The target is a CARDB domain-containing protein from Methanosarcina.

Target sequence: MTPDEGEYSSVSVEDIEVKSLSEEYSTPSSEGKGDVLNVTACIINADKADSSALLILFELKNTDSSEPSSSREVATKNVELDSIKGRSMLYQSVQLTVPGPGTYDIDVFVSEEGKTPSTGLGMVFLVGEEGEVGTF

Starting minibinder: MIIEIEAEELSLKEIKKVVKELKKYIKENISDSLVKVLIDDGKRLYILDFEKDIYGEVPSVTLKYREQ

Co-folded model of the target and the binder:
Amino acid sequence: MTPDEGEYSSVSVEDIEVKSLSEEYSTPSSEGKGDVLNVTACIINADKADSSALLILFELKNTDSSEPSSSREVATKNVELDSIKGRSMLYQSVQLTVPGPGTYDIDVFVSEEGKTPSTGLGMVFLVGEEGEVGTF
Amino acid sequence: MIIEIEAEELSLKEIKKVVKELKKYIKENISDSLVKVLIDDGKRLYILDFEKDIYGEVPSVTLKYREQ
Repeated sequence: MTPDEGEYSSVSVEDIEVKSLSEEYSTPSSEGKGDVLNVTACIINADKADSSALLILFELKNTDSSEPSSSREVATKNVELDSIKGRSMLYQSVQLTVPGPGTYDIDVFVSEEGKTPSTGLGMVFLVGEEGEVGTF
Repeated sequence: MIIEIEAEELSLKEIKKVVKELKKYIKENISDSLVKVLIDDGKRLYILDFEKDIYGEVPSVTLKYREQ
């Protein structure tokens, strides 16, 4: 018996929050470092069953670049999880470094083993001259 | 309040301009302090959350999107 093909995952990215860690460290001595951002994704399992293994992909890109989307990449991070319990949510954070002030977009994708992933969620935000994260 | 808009395809750069225009419109014309605008451009669903401060200015807009 063949398994069902095309089954869609009930695990999705529900929200994204971006904060600057540079403000927390408030020191001018961060020589040679770019600004560090804490990116938190809210991942929800809408199904009543626990999920299979998950891969969460965080892609940070320079929104102002004239390059094609795949060439605008600034940083990426992957996180592997064994499962998210049924009808539950998980907050997953990663740290990513931006090279300077500008407009950036972050895309978060979650894929569940053996299933077709849901669409990801993206966010556009500003990084200021002091490393602060701003909205429009 | 929730406002839904159908649009022709908008790049992430173009959405910045739209956000500026919506800030002005909401500041001048809408009394609700929380306004969500959904823009479906066929390629993406943009999810814009506008929040007015106590002075009636719109200092904060959260710009999210999903690919379709």

All structures and binding effects described here come from computation rather than measurement.

Carrying Leu63Tyr/Glu67His, the binder is predicted to be weaker than its parent, the starting design. Both positions lie on the binder's fourth strand. Tyr63 only repeats leucine's contacts with target Val124 and Phe136, while His67 trades a backbone hydrogen bond to target Thr119 for contacts with target Asp107, Phe109 and Gly120. That gain makes the bulkier Tyr63 the more plausible liability.

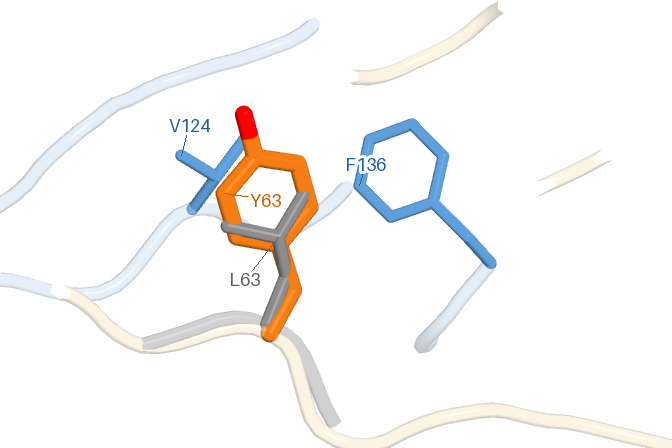
Leu63Tyr beside target Val124 and Phe136, with the old side chain gray, the new one orange and target residues blue. In every panel, a dashed line is a polar contact in that particular model; the text goes by what most predictions agree on, which may be fewer bonds.

The predicted effect of Lys16Arg/Leu63Trp is weaker binding. On the first helix, Arg16 keeps the salt bridge to target Asp64 but leaves target Thr103 and Phe136, and binder Leu12 and Lys13 lose contacts too. Trp63 finds no new partners, so the larger side chains may be pushing the helix away.

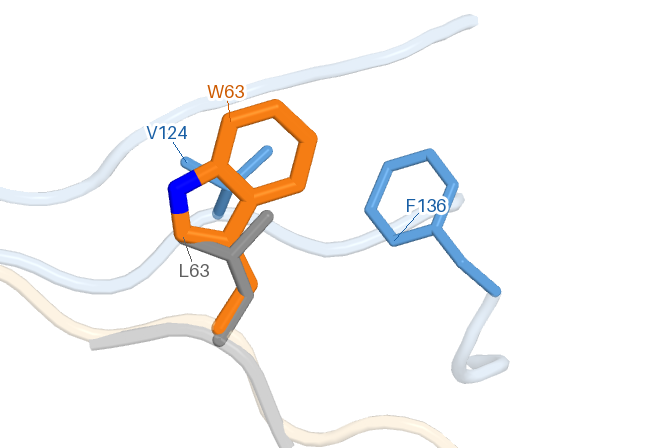
Leu63Trp with target Val124 and Phe136.

When you put Val61Ser/Lys64Gln/Tyr65Gln into the binder, predicted affinity falls sharply, and no reliable bound arrangement emerges. In the parent's fourth strand, Val61 rests against target Phe136, Lys64 pairs with target Asp15, and Tyr65 hydrogen-bonds to target Asp107 while covering target Gly122 through Val124. Any of these losses could matter.

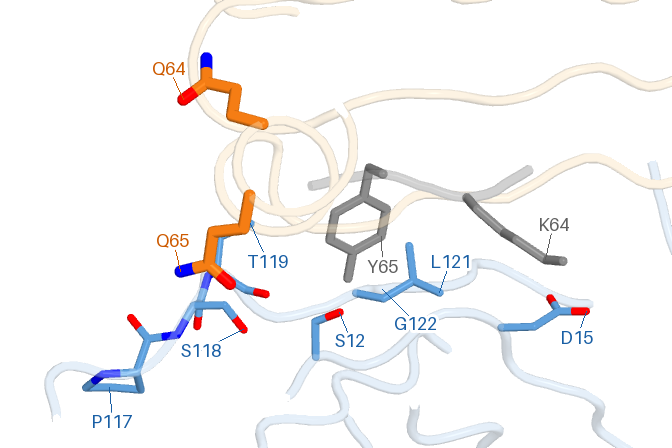
Lys64Gln/Tyr65Gln overlaid on the parent's pose, near target Asp15, Leu121 and Gly122.

With Tyr46Phe/Glu67Phe, the binder is expected to hold more tightly, and this variant becomes the parent. Phe67 retains the backbone bond to target Thr119, adds one to target Gly120, and lies against target Asp107 and Phe109. A ring plausibly suits that acidic, aromatic patch better than a carboxylate does. Position 46, on the third strand, has no lasting target contact either way, though it could contribute indirectly.

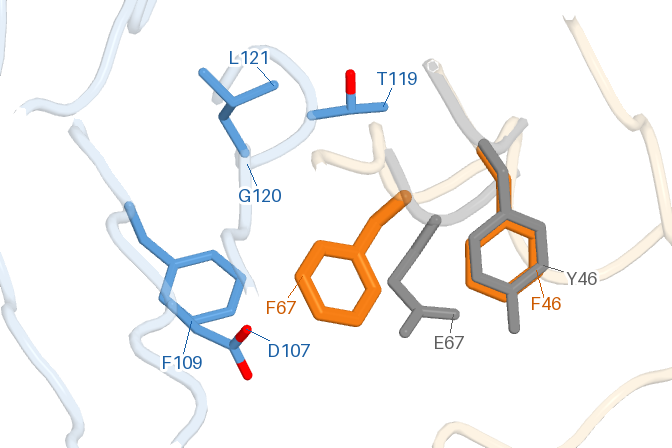
Tyr46Phe/Glu67Phe with target Asp107, Phe109, Thr119 and Gly120.

Lys64Leu/Arg66Lys is expected to weaken binding. Leu64 still touches target Met123 but cannot form the salt bridge to target Asp15. Lys66 stays against target Leu121 but loses arginine's hydrogen bond to the backbone of target Val13. These polar links appear to supply something packing alone does not.

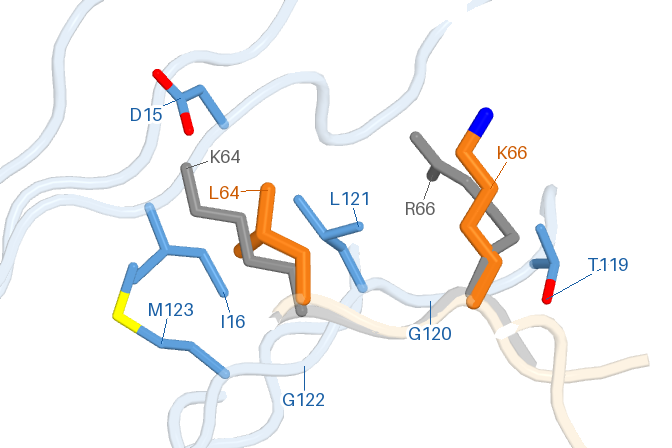
Lys64Leu/Arg66Lys with target Asp15, Leu121 and Met123.

Put Tyr65His/Arg66Gln into the binder and computed affinity drops steeply. His65 keeps the backbone pairing with target Gly122, but bonds to target Asp105 instead of Asp107 and no longer covers target Met123 and Val124. Gln66 loses target Val13 and Leu121. Both replacements may simply lack the reach.

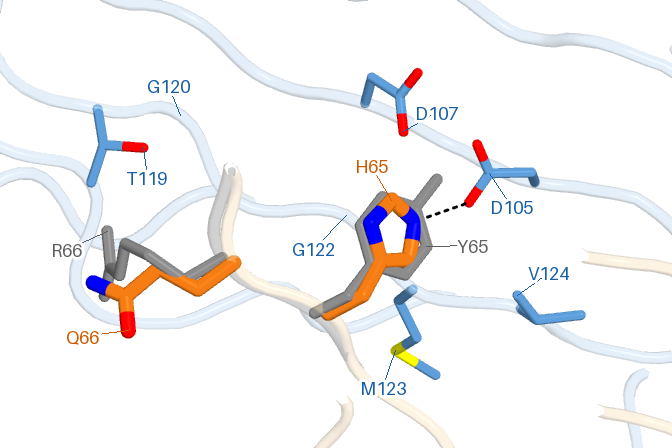
Tyr65His/Arg66Gln with target Asp105, Asp107 and Gly122 through Val124.

Carrying Lys16Leu/Tyr65Ile, the binder is predicted to be far weaker than the parent, and it cannot be placed on the target with confidence. Leucine lacks the charge that paired with target Asp64, and isoleucine lacks the ring and hydroxyl that met target Asp107. The earlier Tyr65 variants cast suspicion on the latter change.

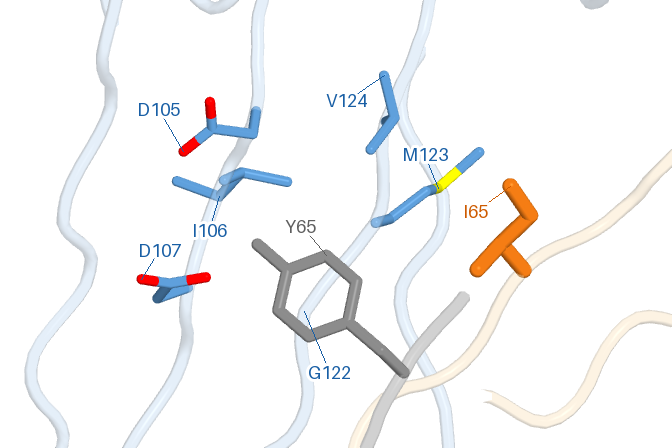
Tyr65Ile overlaid on the parent's pose, near target Asp107 and Gly122 through Val124.

The expected effect of Leu63Phe/Tyr65Asn is much weaker binding. The bound arrangement is again uncertain, so the new contacts are unknown. Asparagine is presumably too small to span target Asp107 and Val124 as tyrosine does, and Phe63 adds bulk where leucine already meets target Val124 and Phe136.

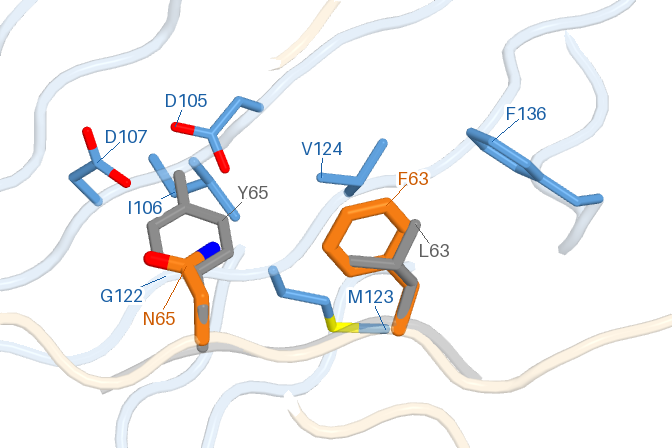
Leu63Phe/Tyr65Asn with target Asp107, Val124 and Phe136.

When you introduce Val61Leu/Gln68Tyr, modelled affinity falls a long way. Leu61 preserves the backbone pairing with target Phe136, and the terminal Tyr68 settles against target Thr119, which glutamine only grazes. These contacts do not explain the loss.

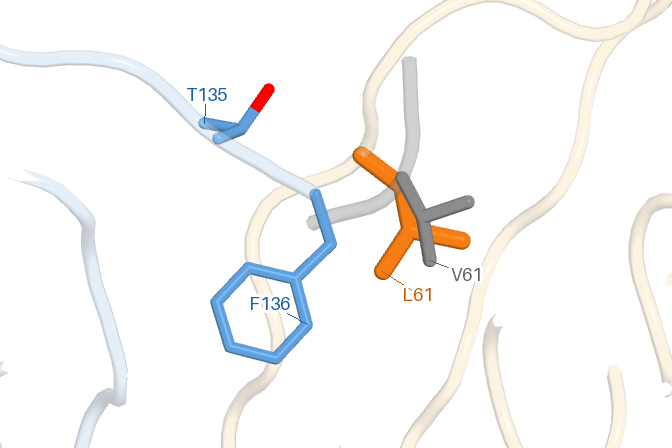
Val61Leu with target Thr135 and Phe136.

With Val61Ser/Arg66Lys, the binder is predicted to hold less well than the parent. Ser61 exchanges the pairing with target Phe136 for a backbone bond to target Thr135, and Lys66 again loses target Val13 and Thr119. The strand may therefore loosen toward both ends.

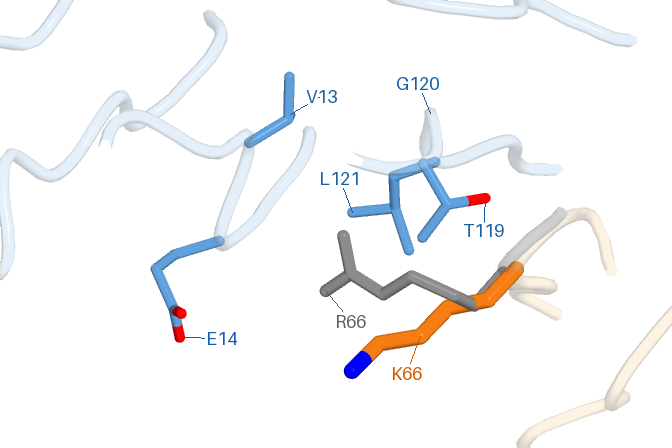
Arg66Lys with target Val13, Thr119 and Leu121.

Leu10Phe/Lys16Leu/Ile26Val is expected to strengthen binding, and all three mutations go forward. Leu16 gives up lysine's bonds to target Asp64 and Thr103 and nestles against target Val124 and Phe136. Binder Lys23 gains packing against that phenylalanine as Leu63 loses it. Positions 10, in a loop, and 26, in the helix, stay off the interface. Hydrophobic contact at 16 may thus outweigh the salt bridge, although its share is not isolated.

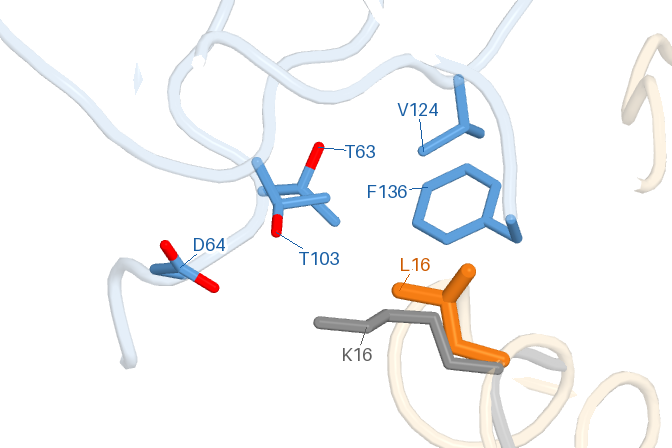
Lys16Leu with target Asp64, Thr103, Val124 and Phe136.

Put Leu63His/Lys64Arg/Arg66Ile into this new parent and predicted affinity plunges. His63 still hydrogen-bonds to target Val124, but the backbone-to-backbone pairing is gone. Arg64 loses target Asp15 despite keeping its charge, and Ile66 loses target Val13. The helix contacts also rearrange, suggesting that the whole binder sits differently.

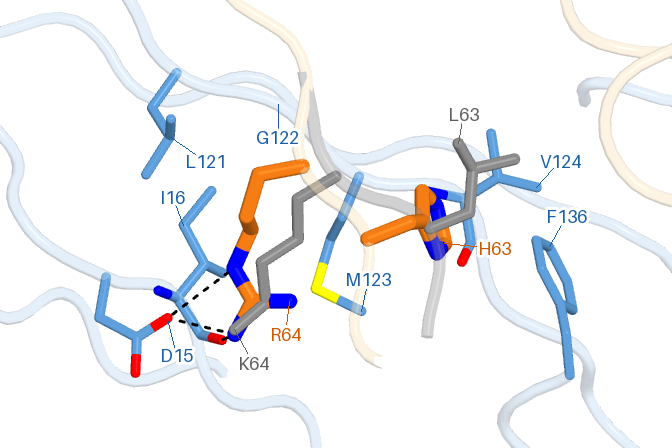
Leu63His/Lys64Arg with target Asp15, Leu121, Met123, Val124 and Phe136.

Carrying Leu12Ile/Glu57Asp/Gln68Asn, the binder is expected to be weaker than the parent. On the helix, Ile12 meets target Thr63, Asp105 and Val124 as leucine does, and loop position 57 remains uninvolved. The cost may lie at the binder's tail, where Asn68 no longer brushes target Thr119 and Phe67 loses its backbone bond to target Gly120.

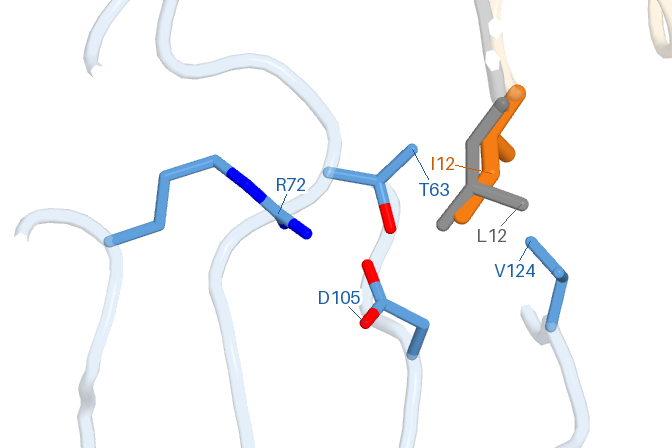
Leu12Ile with target Thr63, Arg72, Asp105 and Val124.

The predicted effect of Lys17Glu/Pro59Val is stronger binding, making this the new parent. Helix position 17 has no persistent target contact, Val59 only skims target Thr135, and binder Lys23 loses its packing against target Phe136, so the contacts offer little explanation. Valine may support the fourth strand better than proline, which lacks a backbone amide hydrogen.

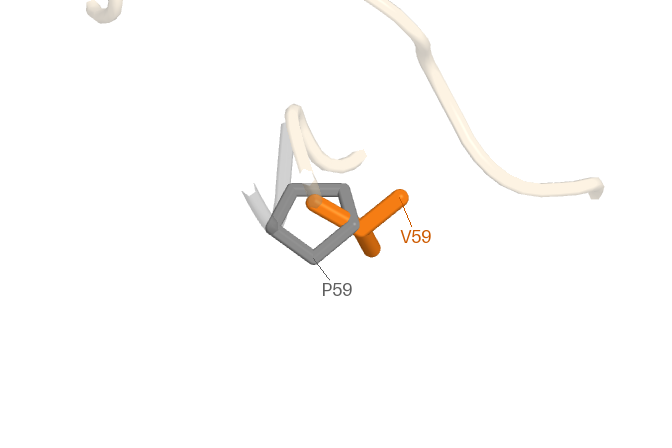
Pro59Val, with no target residue near enough to draw.

When you put Val61Leu/Tyr65Ala into the binder, computed affinity falls sharply, leaving no trustworthy model of the complex. Alanine removes the ring and hydroxyl that engage target Asp107, consistent with the other Tyr65 replacements. Leu61, replacing the valine against target Phe136, may add to the damage.

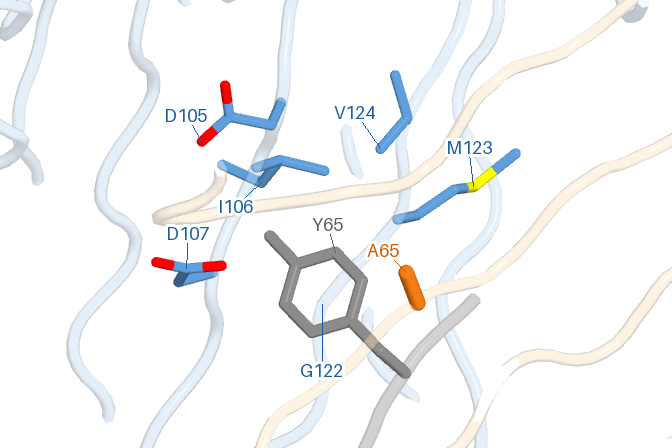
Tyr65Ala overlaid on the parent's pose, near target Asp107 and Gly122 through Val124.

With Leu12Lys/Val61Leu, the binder is predicted to be much weaker. Lys12 gains a salt bridge to target Asp105, but leaves target Val124 and brings positive charge close to target Arg72. Leu61 loses the backbone pairing with target Phe136, and binder Ser60 and Lys64 lose hydrogen bonds. Repulsion and a disturbed strand could both contribute.

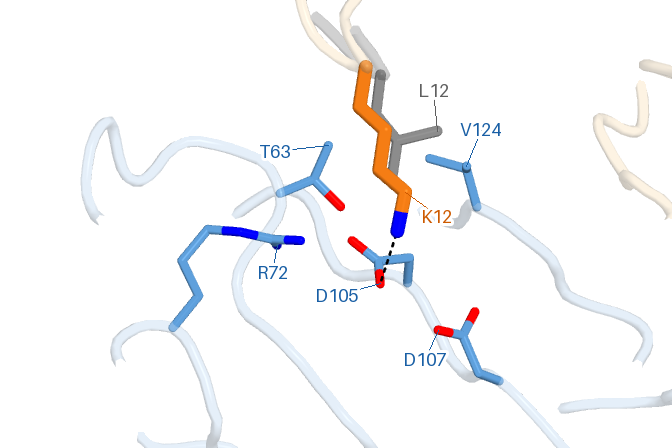
Leu12Lys with target Thr63, Arg72, Asp105 and Val124.

Ser60Asp/Gln68Ser is expected to weaken binding. On the fourth strand, Asp60 keeps serine's hydrogen bond to target Thr135, while Ser68 loses the light contact with target Thr119. The penalty may be indirect, since binder Lys64 and Phe67 lose their bonds to the backbone of target Ile16 and Gly120, respectively.

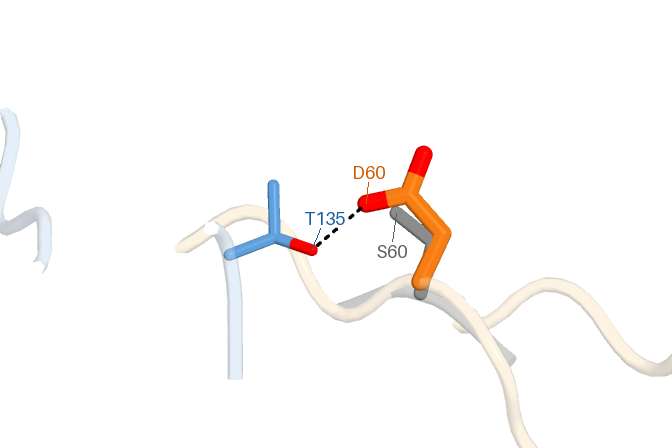
Ser60Asp with target Thr135.

The best design overall carries Leu10Phe/Lys16Leu/Lys17Glu/Ile26Val/Tyr46Phe/Pro59Val/Glu67Phe. It is predicted to bind far better than the starting design, through a confidently modelled interface.

Final sequence: MIIEIEAEEFSLKEILEVVKELKKYVKENISDSLVKVLIDDGKRLFILDFEKDIYGEVVSVTLKYRFQ

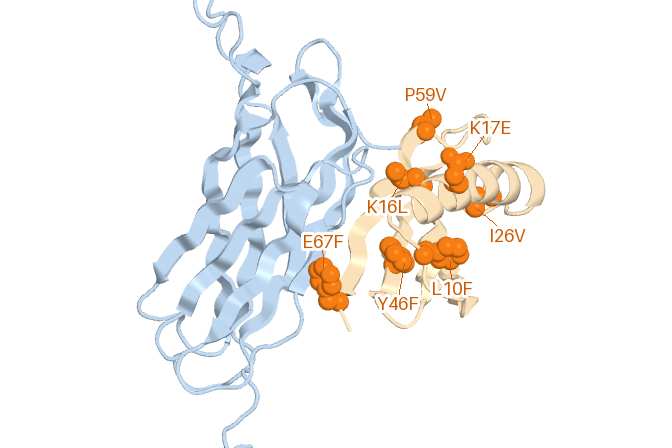
The final complex, with the target pale blue, the binder pale orange and side chains that differ from the start as orange spheres.

The predictions favor a binder whose fourth strand pairs, backbone to backbone, with target Gly120, Gly122, Val124 and Phe136. Along that strand they prefer valine at 61, leucine at 63, lysine at 64 for target Asp15, tyrosine at 65 for target Asp107, arginine at 66 for the backbone of target Val13, and phenylalanine at 67 against target Phe109. On the helix, they favor leucines at 12 and 16, both resting on target Val124.

They argue most consistently against replacing Tyr65, and also against rings at 63, leucine or serine at 61, shorter side chains at 66, and positive charge at 12 beside target Arg72. Since every variant combines mutations, each of these single-position preferences remains an inference.